# Substitutions in a minibinder against a Listeria booriae FlgA domain protein

The binder covered a surface built mainly of β-strands on its target, the flagella basal body P-ring formation protein FlgA C-terminal domain-containing protein from Listeria booriae. This surface offered exposed backbone for strand pairing, along with hydrophobic side chains interspersed with lysines and arginines.

Target sequence: MNIIKKGGVVRAKKPIILLKRNGISISYAAGTKFKVEKIMNSNILKVKPLGEDVFGTLRVENLEVIR

Starting 94-residue minibinder: DLARFAALLAKNFTVKKSKDGDNTYEIYNKDGKFVVKLTVDLKFGVAFMDAAPGVKEKDLNEVLAGVLKTFDEVLTPDVIKGGDLFSVAFEQDN

The predicted pose of the binder on its target:
């Protein structure tokens, strides 16, 4: 049973591109790990790539809970 | 709202409502090719894109730029000032 929680770690199932508001894009390969910073709703998480000070918003359906 | 978002985006793209959800649209470029399935949440200022198979990165970037411009026109200053919360994320199908 995998439960998404604030402070937990999730992993991208597919390649993901985060686009910042200023137009800068950052690409992440499938398998990239993210820390859950906030659960916005049942389908949307605010996350931060591990070891980076960059925030993004990803859909739960494209993530796999690790811990 | 979503209707205004779609109307503004339709100035440069063909925007069709997807049966997959009320906030989901199919975006076609000026050549009539399907580029992305776009899901938006205007409350959080986010967009999620599912790229069409074989679509070129250049065509994706054009839609992405259009979405960002449209967000600047429809989002409230509070959502815009959210800083790290304003992001457009999209996943490519491989």
């Amino acid at each position: 049973m995998n439960i998404i929680k604030k402070g937990g770690v999730v992993r991208a199932k597919k390649p993901i591109i985060l686009l910042k508001r200023n137009g800068i894009s950052i690409s992440y390969a499938a398998g990239t790990k993210f820390k859950v910073e906030k659960i916005m709703n049942s389908n949307i998480l605010k996350v931060k790539p591990l070891g980076e000070d960059v925030f993004g918003t990803l859909r739960v359906e494209n993530l796999e809970v690790i811990r | 709202d979503l209707a205004r978002f779609a109307a503004l985006l339709a100035k440069n793209f063909t925007v069709k409502k997807s049966k997959d959800g009320d906030n989901t649209y199919e975006i076609y470029n000026k050549d009539g090719k399907f580029v992305v399935k776009l899901t938006v949440d205007l409350k959080f200022g986010v967009a999620f894109m599912d790229a069409a198979p074989g679509v070129k990165e250049k065509d994706l970037n054009e839609v992405l730029a259009g979405v960002l411009k449209t967000f600047d026109e429809v989002l409230t200053p509070d959502v815009i000032k959210g800083g790290d919360l304003f992001s457009v994320a999209f996943e490519q199908d491989n």

At the outset, binder Val88 in strand 5 and nearby Phe90 formed backbone hydrogen bonds with target Leu19 and Ile17, respectively. Binder Phe48 in strand 4 lay against target Ile44, Thr57, Leu58 and Arg59. Binder Asp50, Asp72 and Asp84 formed salt bridges with target Arg59, Arg21 and Lys46, respectively.

All structures were computed, and each effect came from comparing predictions rather than from measurement. Every variant was built on the incumbent, the best design up to that point. Residues below belong to the binder unless assigned to the target.

## 1. Val88Lys/Ala89His

The modelled interface deteriorated with Val88Lys/Ala89His, and the starting design remained the incumbent. In strand 5, Val88 had paired with target Leu19, while Ala89 had grazed target Ile17, Leu18, Thr57 and Leu58. The variant could not be placed reliably. Larger, polar side chains may have suited this mostly hydrophobic stretch poorly.

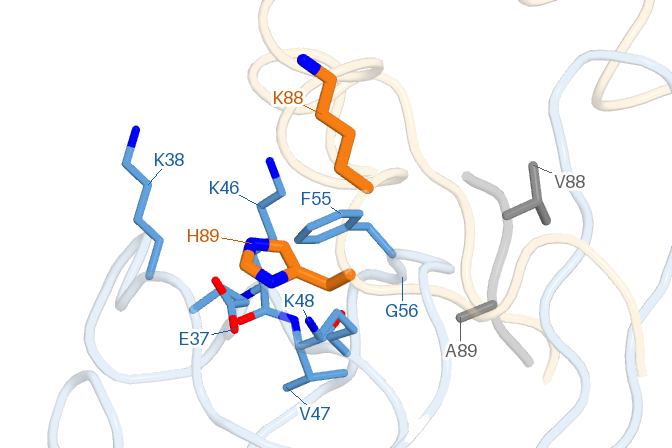
Val88Lys/Ala89His overlaid on the earlier pose, with old side chains in gray, new ones in orange and target residues, including Lys46, Phe55 and Gly56, in blue. Only one of the repeated predictions is pictured each time, with dashes for its possible hydrogen bonds; the discussion ignores those that don't recur across predictions.

## 2. Phe90Lys/Asp93Asn

Phe90Lys/Asp93Asn left predicted affinity essentially unchanged and was not adopted. In the C-terminal loop, it removed an aromatic ring from target Ile17 and the charge that had paired with target Lys14. The variant's pose was uncertain, so contacts could not explain the neutral result.

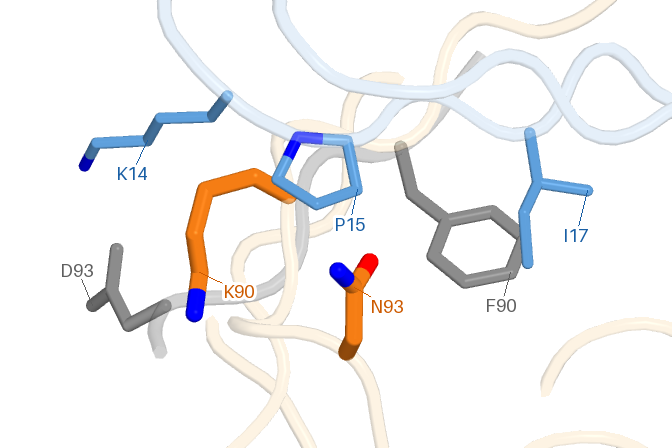
Phe90Lys/Asp93Asn overlaid on the earlier pose beside target Lys14, Pro15 and Ile17.

## 3. Leu85Ile/Asn94Tyr

The predicted effect of Leu85Ile/Asn94Tyr was neutral, and the incumbent stood. Neither side chain at loop position 85 touched the target consistently. Tyr94 gave up the terminal contact with target Pro15, and Ser87 lost one hydrogen bond to target Thr57, suggesting that these interactions contributed little.

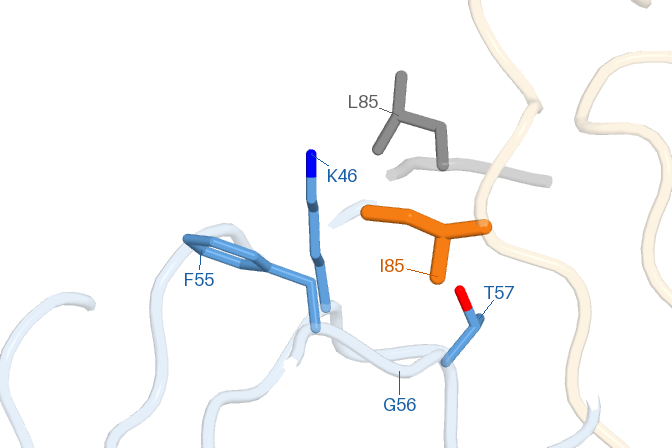
Leu85Ile near target Lys46, Phe55, Gly56 and Thr57.

## 4. Leu64His/Ala89Val

Leu64His/Ala89Val was predicted to stabilize the complex and became the incumbent. His64 in helix 2 rested on target Leu19, as leucine had, while Val89 exchanged alanine's light contacts for a marginal one with target Ile16. The pose shifted, separating Leu68 from target Leu19 and Phe86 from target Arg21, and breaking a Ser87 hydrogen bond to target Thr57. Valine's bulk and preference for strands may have favored the new arrangement, but neither substitution was tested alone.

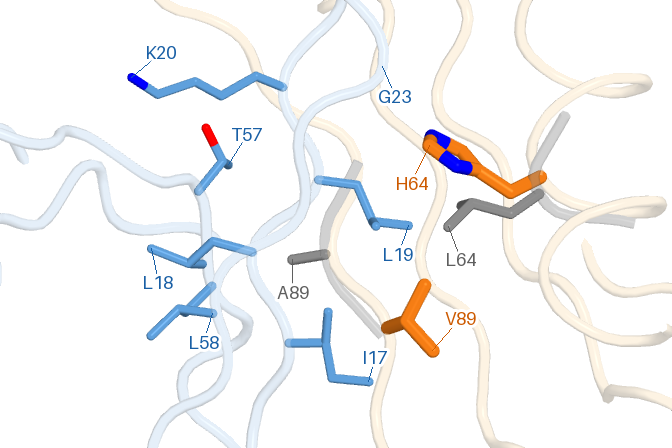
Leu64His/Ala89Val with target residues including Ile17, Leu18, Leu19 and Thr57.

## 5. Leu85Ser/Phe90Leu/Glu91Pro/Gln92Glu

Predicted affinity was higher with Leu85Ser/Phe90Leu/Glu91Pro/Gln92Glu, and all four substitutions were carried forward. In the shifted pose, these loop positions had made little or no contact. Ser85 now lay against target Lys20, while Leu90 packed against target Pro15 and Ile17 and formed a backbone hydrogen bond with that proline. Pro91 only brushed target Pro15, as Glu92 did target Lys13 and Lys14. Better seating of both ends of strand 5 was a plausible reason for the joint gain.

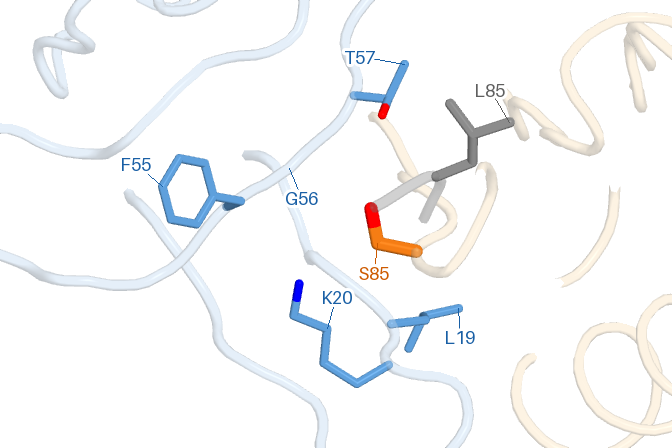
Leu85Ser near target Leu19, Lys20 and Phe55, with the old binder overlaid on the new pose.

## 6. Lys17Pro/Asp41Asn

With Lys17Pro/Asp41Asn, the modelled interface improved, giving a new incumbent. Position 17 in strand 1 had no persistent target contact before or after. Asn41 in strand 3 kept aspartate's contact with target Ile44. A neutral amide may be easier to accommodate beside a hydrophobic side chain, although the contacts themselves revealed no cause.

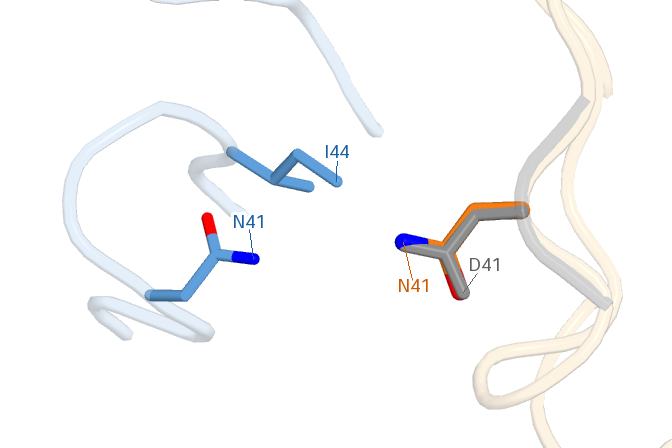
Binder Asp41Asn beside target Asn41 and Ile44.

## 7. Met49Ile/Ser85Leu/Leu90Pro/Glu92Gln

Met49Ile/Ser85Leu/Leu90Pro/Glu92Gln was expected to reduce affinity sharply and was discarded. Pro90 lost leucine's packing and its backbone bond to target Pro15, and position 85 moved from target Lys20 to Leu19. Positions 49 and 92 remained peripheral. Although Leu68 gained contact with target Leu19, hydrogen bonds from Asp84 to target Arg21 and from Ser87 to target Thr57 disappeared, as did Val88 packing against target Ile17. Proline lacks a backbone amide hydrogen and may have disrupted the pairing, though its effect was not isolated.

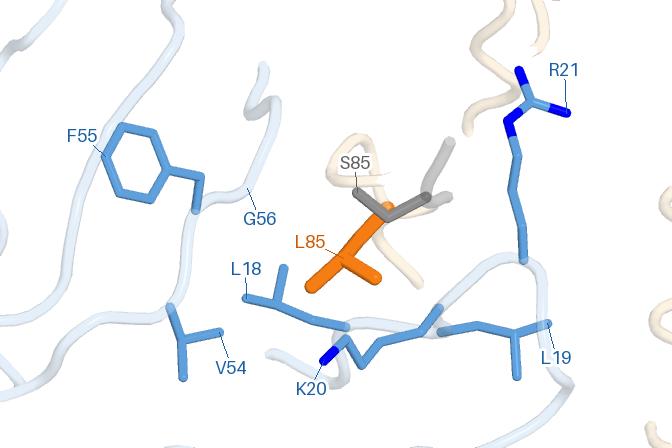
Ser85Leu among target residues including Leu19, Lys20, Arg21 and Phe55.

## 8. Phe44Trp/Phe86Tyr

The predicted effect of Phe44Trp/Phe86Tyr was strongly negative, so the incumbent was kept. Loop residue Trp44 retained contact with target Met40 and Ile44 and also reached target Asn41. Tyr86 in strand 5 kept its backbone bond to target Leu19, added packing against target Leu19 and Arg21, and hydrogen-bonded to that arginine. Only the contact between binder Asn41 and target Ile44 was lost, so the contacts did not readily explain so large a decline.

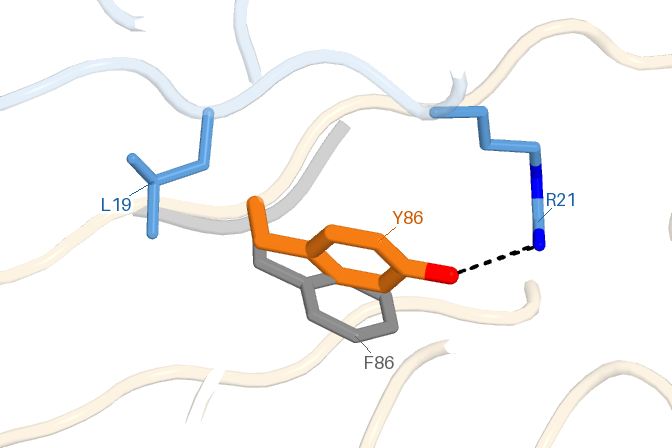
Phe86Tyr beside target Leu19 and Arg21.

## 9. Phe86Tyr/Pro91Leu

Phe86Tyr/Pro91Leu gave lower predicted affinity and was not retained. Tyr86 again paired with and packed against target Leu19, but Leu91 lost proline's light touch on target Pro15. Leu90 also lost its bond and packing there, and Val88 no longer packed against target Ile17. The rigidity of Pro91 may have helped position this segment, although tyrosine could have shared responsibility.

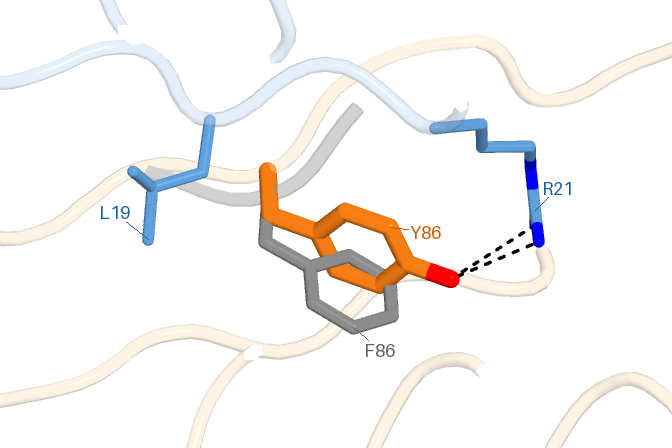
Phe86Tyr with target Leu19 and Arg21.

## 10. Ser87Ile/Val88Trp

Ser87Ile/Val88Trp was predicted to destabilize the complex severely and was set aside. Ile87, lacking a hydroxyl, lost serine's hydrogen bond to the backbone of target Thr57. Val88 had paired with target Ile17 and packed against target Ile17 and Leu19, whereas tryptophan only skimmed target Ile16 and Ile17. Ser85, Val89 and Leu90 also lost interactions, suggesting that the strand could not seat with the added bulk.

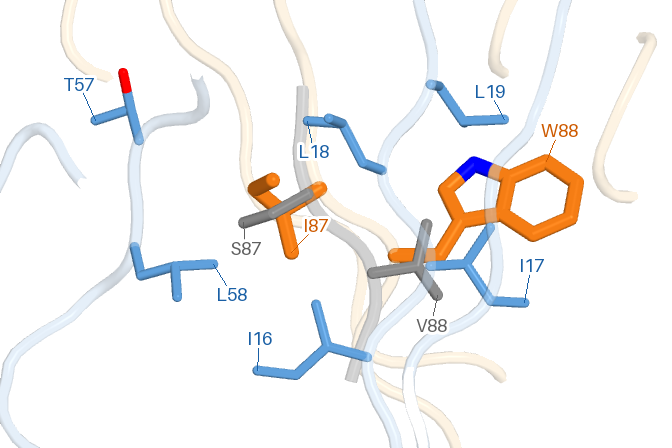
Ser87Ile/Val88Trp near target Ile16, Ile17, Leu19 and Thr57.

## 11. Met49Tyr/Leu68Gln

Met49Tyr/Leu68Gln was expected to reduce affinity, leaving the incumbent in place. Tyr49 in strand 4 packed against target Leu19, whereas methionine had grazed target Arg59. Gln68 in helix 2 preserved leucine's contact with target Arg21. His64 gained a hydrogen bond to the backbone of target Lys20, but Asp84 lost its backbone bond to target Arg21. That loss, or the reduced hydrophobicity of helix 2, may have outweighed the gains.

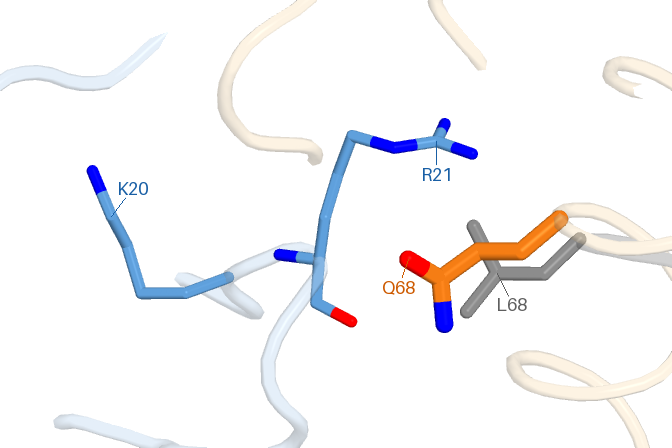
Leu68Gln beside target Lys20 and Arg21.

## 12. Asp72Phe/Ile80Pro

The modelled interface deteriorated markedly with Asp72Phe/Ile80Pro, and the pair was dropped. Phe72 in helix 2 still touched target Arg21 but could not form aspartate's salt bridge. Pro80 and Leu68 lost contact with that arginine, and binder Asn41 left target Ile44. Both the missing charge and a proline within helix 3 could have contributed.

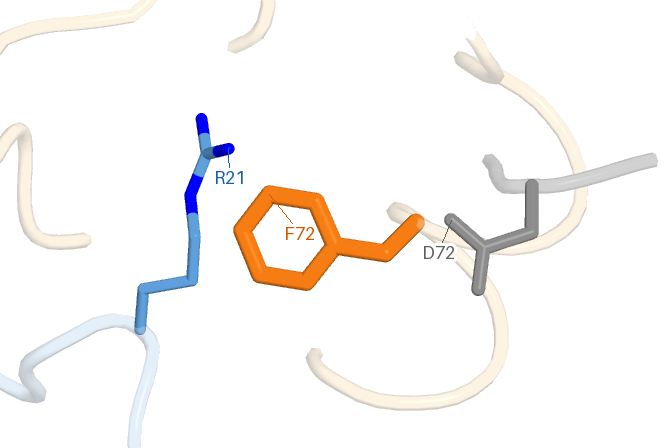
Asp72Phe beside target Arg21.

## 13. Leu60Lys/Ser85Ala/Phe86Gly/Leu90Tyr

Predicted affinity was far lower for Leu60Lys/Ser85Ala/Phe86Gly/Leu90Tyr, which was rejected. Leu60 in helix 2 had lightly touched target Ile17, Ser85 had met target Lys20, and Phe86 and Leu90 had paired with target Leu19 and Pro15. No dependable pose emerged. A flexible glycine in the pairing strand and a charge near a hydrophobic patch were among the possible causes.

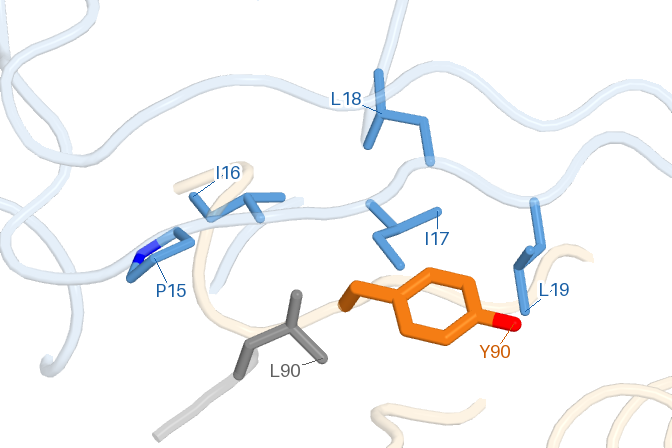
Leu90Tyr overlaid on the earlier pose along target Pro15 to Leu19.

## 14. Phe13Leu/Asp93Asn

Phe13Leu/Asp93Asn was expected to enhance affinity and became the incumbent. Neither loop position contacted the target consistently before or after, so direct contacts did not explain the gain. Asp93 had already lost its original salt bridge with target Lys14, so removing its charge sacrificed no such pairing.

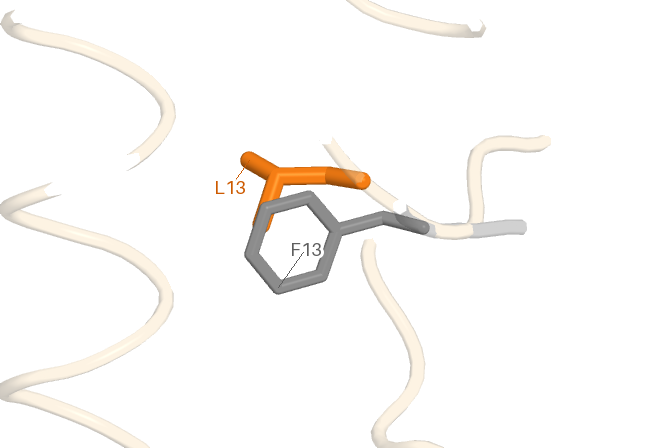
Phe13Leu, with no target residue close enough to be drawn.

## 15. Phe48Asp/Val89Pro

Phe48Asp/Val89Pro had a large negative predicted effect and was not adopted. Phe48 had spanned target Ile44, Thr57, Leu58 and Arg59, while Val89 had rested against target Lys14 and Asn62. The variant's placement was unresolved. Exchanging a well-packed ring for a carboxylate and putting proline in strand 5 were both plausible liabilities.

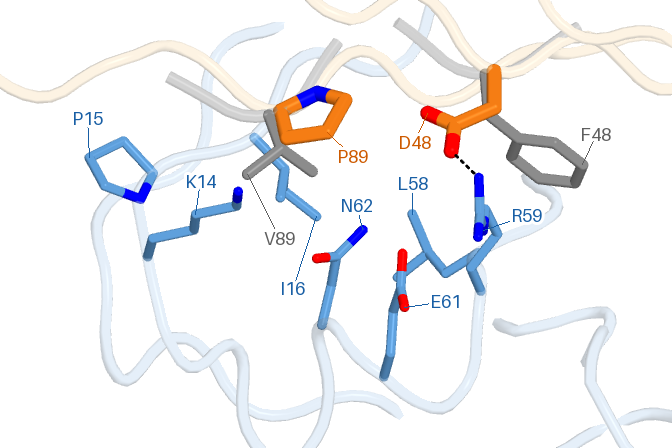
Phe48Asp/Val89Pro overlaid on the earlier pose near target Lys14, Leu58, Arg59 and Asn62.

## 16. Phe44Trp/Phe86Tyr/Ser87Ala/Leu90Ile

Phe44Trp/Phe86Tyr/Ser87Ala/Leu90Ile was predicted to destabilize the complex greatly, and the incumbent stood. As in variant 8, Trp44 reached target Asn41, Tyr86 bonded to target Arg21, and binder Asn41 left target Ile44. Ala87 lost the hydrogen bond to target Thr57, while Ile90 kept its backbone bond to target Pro15 but no longer packed against it. Ser85 gained a bond to the backbone of target Phe55. The repeated decline cast suspicion on the shared Phe44Trp/Phe86Tyr pair.

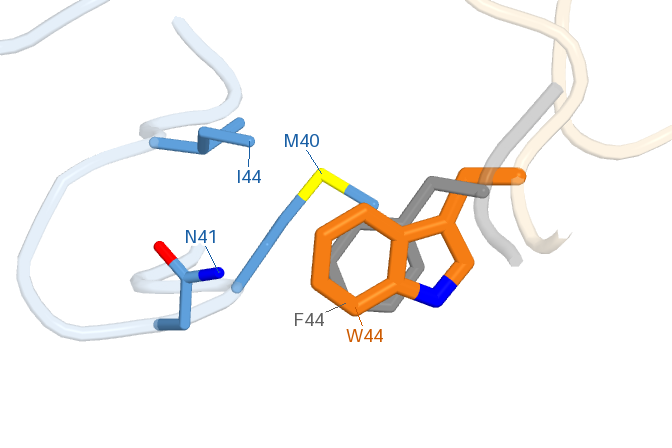
Binder Phe44Trp beside target Met40, Asn41 and Ile44.

## The final design and what the target favors

The best design was variant 14, whose modelled interface was confidently placed and greatly improved over the start. It carried Phe13Leu/Lys17Pro/Asp41Asn/Leu64His/Leu85Ser/Ala89Val/Phe90Leu/Glu91Pro/Gln92Glu/Asp93Asn.

Final sequence: DLARFAALLAKNLTVKPSKDGDNTYEIYNKDGKFVVKLTVNLKFGVAFMDAAPGVKEKDLNEVHAGVLKTFDEVLTPDVIKGGDSFSVVLPENN

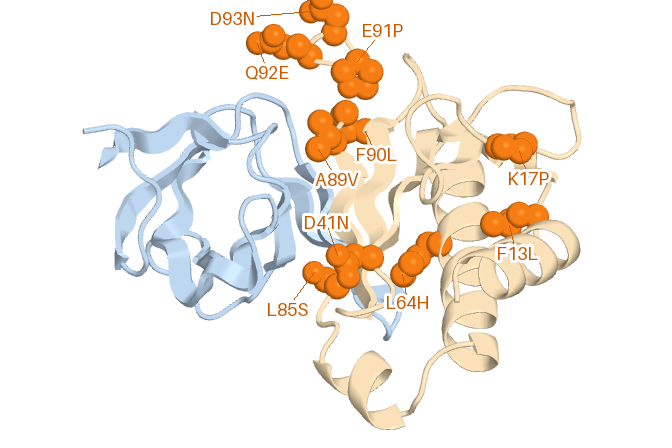
The final complex, with the target in pale blue, the binder in pale orange and side chains that differ from the start as orange spheres.

The predictions favored a binder strand running along the target's exposed backbone, with Phe86, Val88 and Leu90 paired to target Leu19, Ile17 and Pro15, a register two residues from the starting one. The preferred segment had small polar residues at 85 and 87, the latter bonding to target Thr57, moderately sized aliphatic residues at 88 to 90, and proline at 91.

Beside it, the favored design covered target Met40, Ile44, Thr57 and Leu58 with hydrophobic Phe44, Val46 and Phe48 and neutral Asn41. His64 and Leu68 rested on target Leu19 and Arg21, while aspartates at 50, 72 and 84 complemented target Arg59, Arg21 and Lys46.

Because substitutions came in groups, preferences at single positions remained inferences. The predictions disfavored combinations that put glycine or proline within positions 86 to 90, added bulk at 87 and 88, enlarged the aromatics at 44 and 86, or removed the ring at 48 or the acid at 72.